# Shaping a minibinder against the repressor NicS

NicS is a bacterial transcriptional repressor of the helix-turn-helix type.

Target sequence: MKAAAPAQATEEKPKQKRDPVRTKARILNSATQEFSRHGLGGARVERITKRAGANKRMLYYYFGGKELLFVAVLEKAYEDFGNAQRELHLDEFTPVEAMRRLMAFLWDYFLDNPEFIRLLNSENLHQAKHLKRSTRVHELASHILAILGGVVRRGQAEGVFRPDVDINQLYITVTGLGYFYLSNRYTLSTLLAMDMLAPDARSARLAHITEVVVAYLTADRA

The site is mostly helical. It includes a stretch from Lys56 to Leu68 that mixes charged and aromatic side chains, a patch from Leu40 to Glu46, and a cluster of His126, Lys129, His130 and Arg133.

The binder has 83 residues and three helices, and starts as: SMKALLKELNELADEILQFYRDNDMEDEEAEAEADAMLEELEKKQLELYEAMVAGDEEAAEAYFEFQKSAKEKHDKHLAEEEQ

Predicted starting complex, target first:
């Protein structure tokens, strides 16, 4: 009984030292694709693990199950978004140019990361109940707002931007102008008879939303 | 009831963690048994999730109570692993 099948078919595979960082990253990336496509309820652990080259035990070991993995995916998505913003080095530019660069960054980020839009839409259907239970989200949100606030405060100090700016309202406006165009592009395309993602349409949208934000911030500034 | 399902979920989560402590997961038979327990856990969590989405407030309470307890169990497990 003992000697039979396993030994002859293949020798034992060499044991490899696991790299937890790489394994967690593969599972997170696979889970992001699965949750963004199928939502939390429709997501299947089997598809996640197969794409990641992992198994259910690894998923459970690193993340504690599908629902906790969904929270980790949301946290990673916000962390990646915040980290990408830090790479802009906005302090090196005038306040107006810094805002133009931030607008272009947000636009490009949403274009290049449609899974982020889908994850946010999906979690809003849950009234953000999973996101609210993340202690890390509050930290991540403060980083994102600090970048915008820093540019605004510098422009105000230099006399370029209006003094009466509500940072939360500006954050919603700045992110929302690109987000809505992309998240709602199918209904907008139908209503406007427009190819929303044609290169000239994309360029025109970025130019328009940047003009709106800069005009607001520089209103009453000569 | 949703309280009974929550109790079953917590017990199964504890059983899975104990199974991992007691067994070599490179053993193909042990791995298959762990997978079966995880599939059962996922099925029961899906029951809570679907009931919550359908508007059952008791299911919603149980769903997030289990998420909280599962996180606590998992955080403790990871802390022990770093030893």
């Amino acid at each position: 009984m003992k000697a039979a099948a396993p030994a002859q078919a293949t020798e034992e595979k060499p044991k490899q030292k696991r790299d937890p960082v790489r394994t967690k990253a593969r599972i997170l990336n696979s889970a992001t694709q699965e949750f963004s496509r199928h939502g939390l309820g429709g997501a299947r652990v089997e598809r996640i693990t197969k794409r990641a080259g992992a198994n259910k035990r690894m998923l459970y070991y690193y993340f504690g199950g599908k629902e906790l993995l969904f929270v980790a995916v949301l946290e990673k998505a916000y962390e990646d978004f915040g980290n990408a913003q830090r790479e802009l080095h906005l302090d090196e530019f005038t306040p107006v140019e810094a805002m133009r660069r931030l607008m272009a960054f947000l636009w490009d980020y949403f274009l290049d990361n449609p899974e982020f839009i889908r994850l946010l839409n999906s979690e809003n259907l849950h009234q953000a109940k999973h996101l609210k239970r993340s202690t890390r989200v509050h930290e991540l949100a403060s980083h994102i707002l600090a970048i915008l606030g820093g540019v605004v405060r510098r422009g105000q100090a230099e006399g370029v931007f209006r003094p009466d700016v509500d940072i939360n309202q500006l954050y919603i406006t700045v992110t929302g102008l690109g987000y809505f165009y992309l998240s709602n592009r199918y209904t907008l395309s139908t209503l406007l008879a427009m190819d929303m993602l044609a290169p000239d349409a994309r360029s025109a949208r970025l130019a328009h939303i940047t003009e709106v934000v800069v005009a607001y911030l520089t209103a009453d500034r000569a | 009831s949703m309280k009974a399902l929550l109790k079953e979920l917590n017990e199964l989560a504890d059983e899975i963690l104990q199974f991992y402590r007691d067994n070599d997961m490179e053993d193909e038979e042990a791995e298959a048994e762990a997978d079966a327990m995880l599939e059962e856990l996922e099925k029961k969590q899906l029951e809570l999730y679907e009931a919550m989405v359908a508007g059952d407030e008791e299911a919603a309470e149980a769903y997030f109570e289990f998420q909280k307890s599962a996180k606590e169990k998992h955080d403790k497990h990871l802390a022990e692993e770093e030893q």

Every structure here is computed, and every effect on binding is a prediction from the modelled interface rather than a measurement. Each step changes the best design so far, called the parent.

## 1. Position 31, helix 2

Does Glu31→Ile raise predicted binding? It doesn't; binding is about flat. The binder's glutamate hydrogen-bonds to target Asn55, whereas isoleucine rests against target Arg57. A polar contact seems to be traded for a nonpolar one of similar worth, and the parent stays.

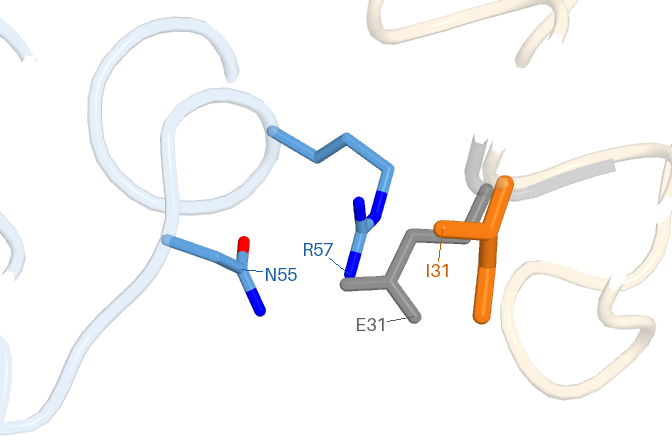
Glu31→Ile beside target Asn55 and Arg57, with the old side chain gray, the new one orange and target residues blue. Dashes in these pictures mark polar contacts in a single prediction; only those that persist from model to model count as bonds in the text.

## 2. Positions 41, 42 and 70, helices 2 and 3

Is predicted binding preserved, improved or reduced following Leu41→Ile, Glu42→Leu and Ala70→Val? Greatly reduced. In the parent, Glu42 lies against target Val45, while Leu41 and Ala70 just graze target Tyr60 and Leu68, respectively. The variant cannot be placed reliably on NicS and is dropped. Lost charge or poorer helix formation by isoleucine and valine could contribute, but no single change can be blamed.

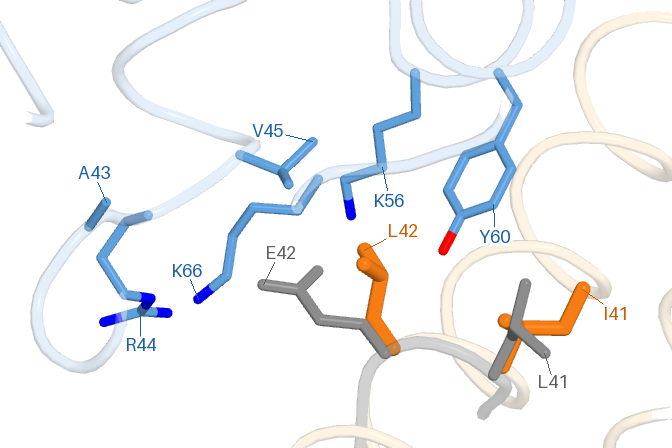
Glu42→Leu and Leu41→Ile near target Val45, Lys56 and Tyr60.

## 3. Positions 31, 38 and 78, helices 2 and 3

Is the variant with Glu31→Gln, Leu38→Gln and Leu78→Val an improvement over the parent? No, it's predicted to be a long way backward, with no dependable binding arrangement. The parent's Glu31 bonds to target Asn55, its Leu38 nestles against target Lys56 and Tyr60, and its Leu78 brushes target Tyr61. Making position 38 polar is a plausible cause, though this step doesn't isolate it.

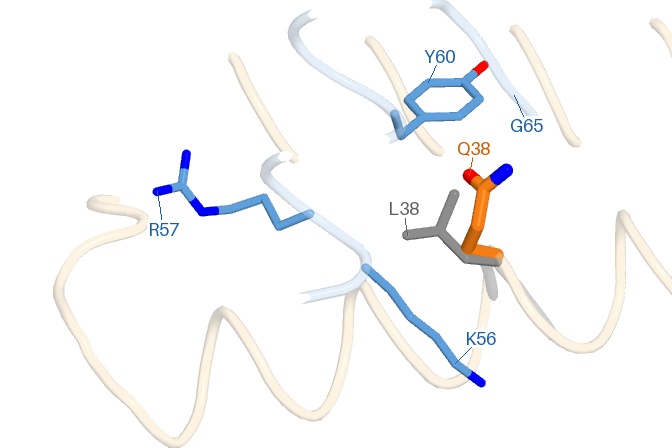
Leu38→Gln laid onto the parent's pose, near target Lys56, Arg57 and Tyr60.

## 4. Position 67, helix 3

Would the binder bind better or worse after Gln67→Leu? Far better, the prediction says. Glutamine only skims target Leu68, His130 and Arg133, but leucine settles against target Glu67 and Leu68. A nonpolar side chain probably suits that leucine and the glutamate's carbon stem. Binder Glu31 loses its hydrogen bond to target Asn55 along the way. This variant becomes the parent.

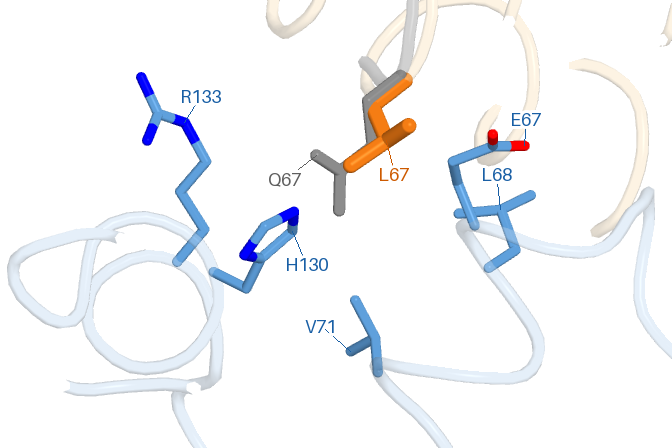
Gln67→Leu among target Glu67, Leu68, His130 and Arg133.

## 5. Position 67, helix 3

Is the Leu67→Phe variant worse at binding than the parent? Yes, it is modelled as worse, so leucine stays. The ring keeps leucine's partners and adds target Val71 and Arg133, yet binder Ile16 and Leu17 come off target Tyr60. Extra bulk may shift the binder enough to spoil packing elsewhere.

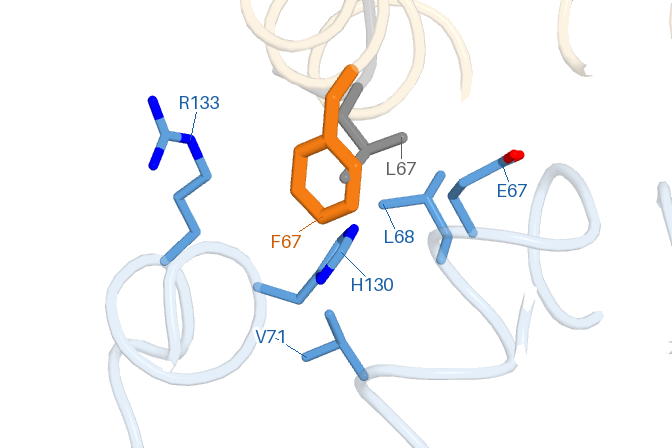
Leu67→Phe with target Glu67, Leu68, Val71 and Arg133.

## 6. Position 39, helix 2

Does Glu39→Lys cost us anything in binding? Yes, a great deal of predicted binding is lost. The parent's Glu39 forms a salt bridge with target Lys56. Reversing the charge likely turns attraction into repulsion, and the variant finds no convincing position on the target.

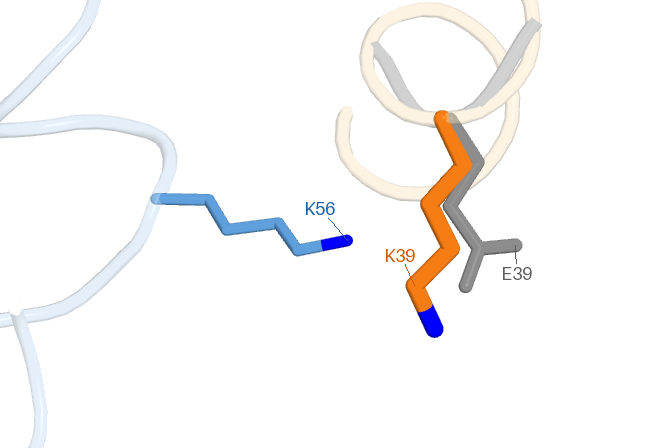
Glu39→Lys laid onto the parent's pose beside target Lys56.

## 7. Position 64, helix 3

Does Phe64→Lys raise computed binding? It doesn't; binding stays about level. Phenylalanine covers target Lys129, His130 and Arg133, while lysine keeps only Lys129. New contacts elsewhere, including binder Met52 with target Lys129 and binder Leu67 with target His130, may compensate. The parent keeps Phe64.

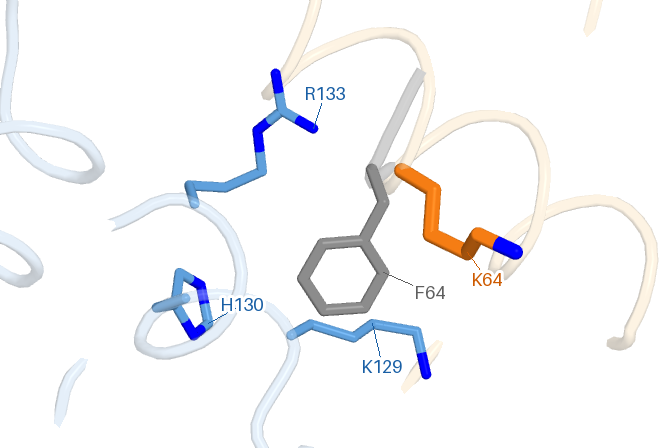
Phe64→Lys facing target Lys129, His130 and Arg133.

## 8. Position 45, helix 2

Is binding preserved, improved or reduced following Gln45→Tyr? Sharply reduced, by prediction. Binder Gln45 both hydrogen-bonds to target Glu67 and lies against it. The variant yields no trustworthy complex, perhaps because a rigid ring cannot fit where the slender amide does.

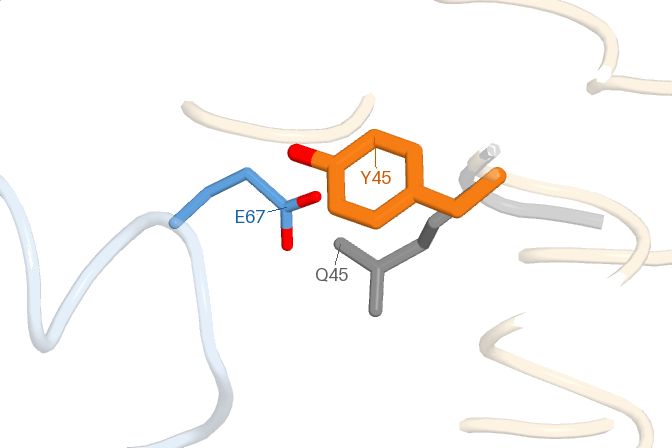
Gln45→Tyr next to target Glu67.

## 9. Position 70, helix 3

Is the Ala70→Ser variant an improvement over the parent? No, its predicted binding is on par. Alanine lightly touches target Leu68, and serine is similarly marginal against target Gly64 and Leu68. Either small residue seems acceptable at this edge, and alanine remains.

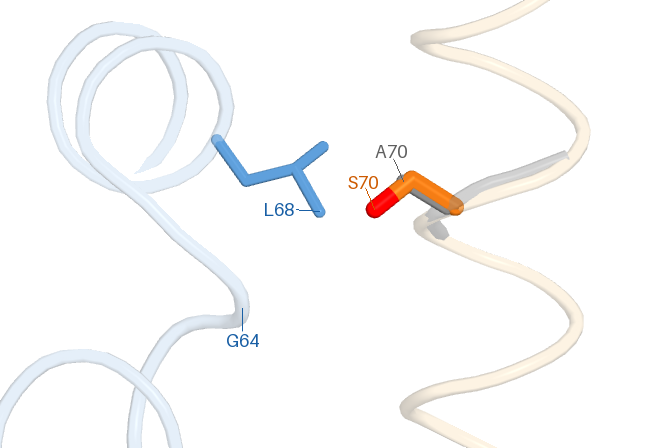
Ala70→Ser near target Gly64 and Leu68.

## 10. Position 38, helix 2

Would the binder bind better or worse after Leu38→Ala? Much worse, according to the computation, which can no longer seat it with confidence. A methyl group presumably cannot replace leucine's packing against target Lys56 and Tyr60. This single change supports the suspicion from step 3 that binder Leu38 is an anchor.

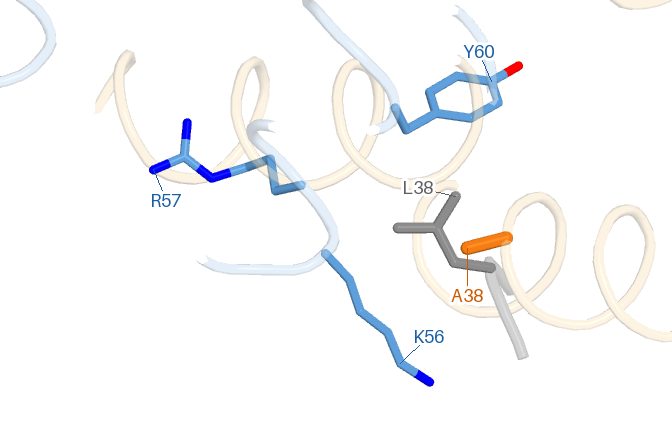
Leu38→Ala laid onto the parent's pose, with target Lys56, Arg57 and Tyr60.

## 11. Position 67, helix 3

Is the Leu67→Lys variant worse at binding than the parent? Yes, far worse in the prediction. Leucine's contacts with target Glu67 and Leu68 vanish, and the binder sits differently, its lysine hydrogen-bonded to the backbone of target Tyr62. Since leucine also beats glutamine and phenylalanine, this position appears to prefer a medium-sized nonpolar side chain.

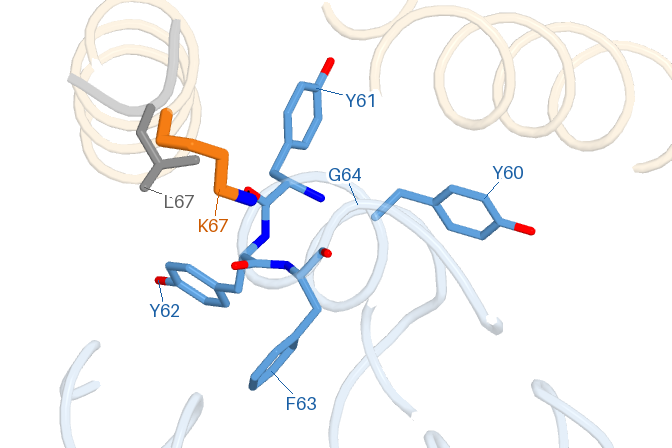
Leu67→Lys with the old binder laid onto the new pose, beside target Tyr60 through Gly64.

## 12. Position 31, helix 2

Does Glu31→Ile cost any binding in the present parent? No, it gains predicted binding and is carried forward. Glutamate now hardly reaches target Asn55. Isoleucine leans on target Arg57, as do binder Ala34 and Asp35, while binder Tyr20 bonds to that arginine's backbone.

The same change is neutral in step 1. A likely difference is that the Asn55 hydrogen bond has been absent since step 4, leaving less to give up.

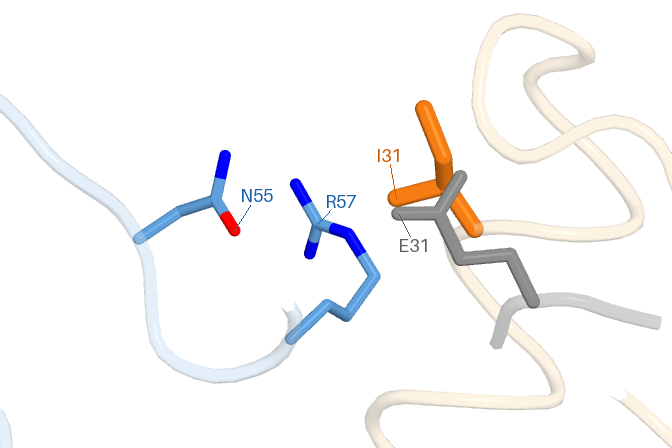
Glu31→Ile with target Asn55 and Arg57.

## 13. Position 80, helix 3

Does Glu80→Leu raise expected binding? It doesn't; binding is essentially unchanged. Neither side chain makes lasting contact with NicS, so the added nonpolar surface probably has nothing to work with. The change is left behind.

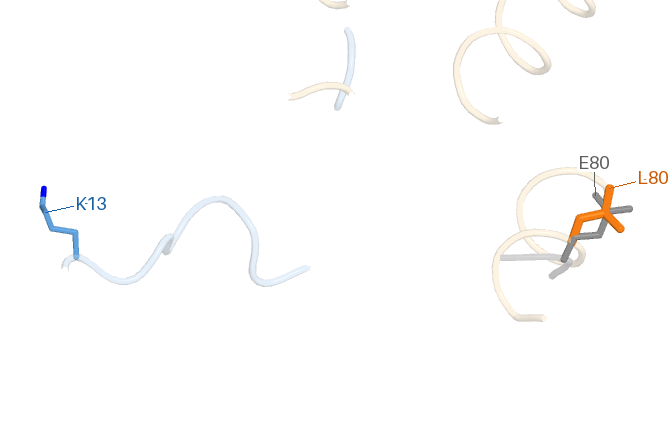
Glu80→Leu shown with target Lys13.

## 14. Positions 16, 26 and 74, helix 1, a loop and helix 3

Is modelled binding preserved, improved or reduced following Ile16→Phe, Glu26→Ile and His74→Gln? Reduced, so the parent stands. Binder Phe16 extends isoleucine's contact with target Tyr60 to Arg57 and Tyr61, and binder position 26 has little contact either way.

Binder His74 hydrogen-bonds to the target backbone at Tyr60, Tyr61 and Gly64, whereas glutamine bonds at Tyr62. Disrupting that network may explain the loss, but the changes are not tested separately.

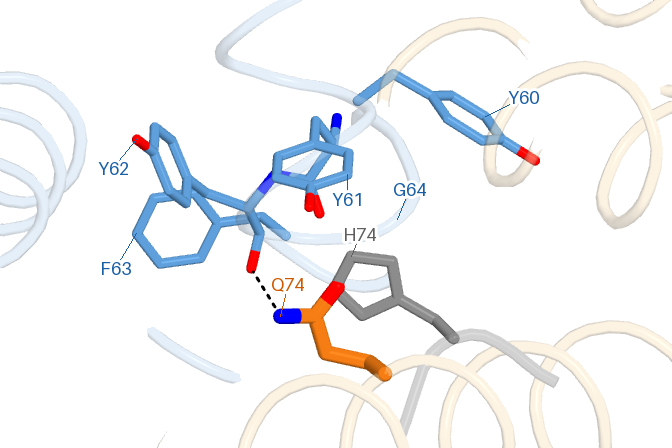
His74→Gln alongside target Tyr60 through Gly64.

## 15. Positions 20, 60 and 74, helices 1 and 3

Is the variant with Tyr20→Phe, Ala60→Glu and His74→Asn an improvement over the parent? Yes, a predicted improvement, and all three changes are kept. Binder Phe20 gives up tyrosine's bond to the backbone of target Arg57 but lies against Arg57 and Tyr60. Binder Glu60 forms a salt bridge with target Lys129, where alanine had no regular partner.

Binder Asn74 packs less extensively than histidine but retains the backbone bonds to target Tyr60 and Tyr61. Adding a charge pair while keeping those bonds may explain the gain, though credit belongs to the set.

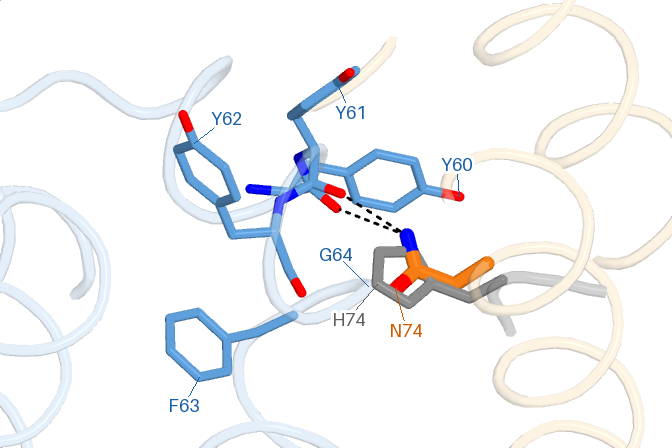
His74→Asn alongside target Tyr60 through Gly64.

## 16. Positions 31, 63 and 74, helices 2 and 3

Would the binder bind better or worse after Ile31→Lys, Tyr63→Phe and Asn74→Ala? Far worse, as modelled. Binder Lys31 still touches target Arg57 but brings a like charge close to it. Binder Phe63 stays on target Glu67 but lacks the hydroxyl that bonds to target His130, and binder Ala74 loses asparagine's backbone bonds. Any of these could hurt, and none is kept.

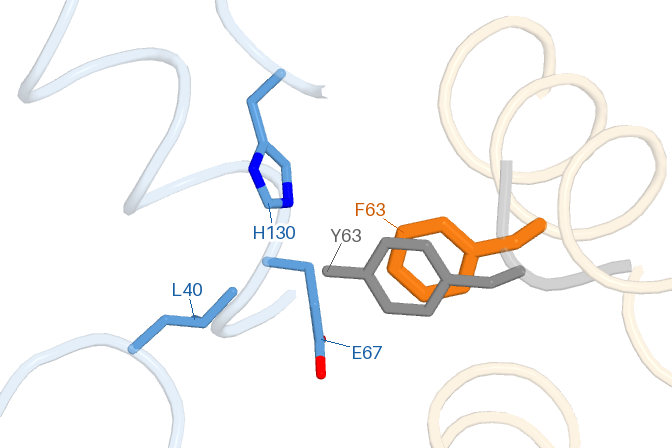
Tyr63→Phe among target Leu40, Glu67 and His130.

## 17. Positions 25, 35 and 64, a loop and helices 2 and 3

Is the variant with Met25→Tyr, Asp35→Tyr and Phe64→Tyr worse at binding than the parent? Yes, it is predicted to be much worse. Binder Tyr25 makes fuller contact with target Arg57 than methionine does, but binder Tyr35 forfeits aspartate's salt bridge to that arginine. Binder Tyr64 keeps target Lys129 and Arg133 while losing His130. The missing salt bridge is a reasonable suspect, though not an isolated one.

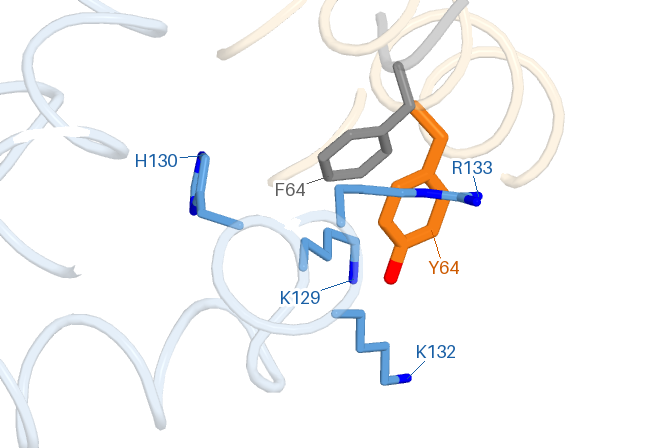
Phe64→Tyr facing target Lys129, His130 and Arg133.

## What NicS wants from a binder

The best design comes from step 15 and is predicted to bind far better than the start. It carries Tyr20→Phe, Glu31→Ile, Ala60→Glu, Gln67→Leu and His74→Asn.

Final sequence: SMKALLKELNELADEILQFFRDNDMEDEEAIAEADAMLEELEKKQLELYEAMVAGDEEAEEAYFEFLKSAKEKNDKHLAEEEQ

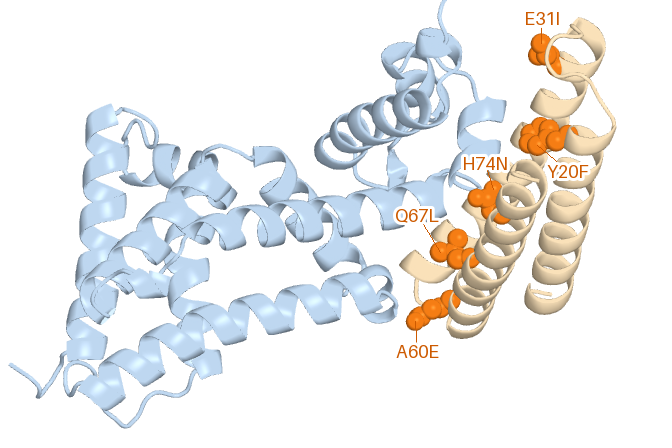
The final complex, with the target pale blue, the binder pale orange and side chains that differ from the start as orange spheres.

The predictions favor medium-sized nonpolar side chains at three binder positions: Leu67 against target Glu67 and Leu68, Leu38 against target Lys56, Arg57 and Tyr60, and, once Leu67 is present, Ile31 against target Arg57. Binder Ile16, Leu17 and Phe20 complete the packing around target Tyr60.

They also favor well-placed hydrogen bonds, from binder Gln45 to target Glu67, binder Tyr63 to target His130, and asparagine or histidine at binder position 74 to the target backbone. Acidic binder residues appear to suit target Lys56, Arg57 and Lys129. Of these polar preferences, only Gln45 and Glu39 are backed by single changes.

The predictions argue against lysine at binder position 39 or 67, a bulky ring at 45 or 67, and trimming Leu38 to alanine. An added local contact seems to help only when the rest of the interface can accommodate it.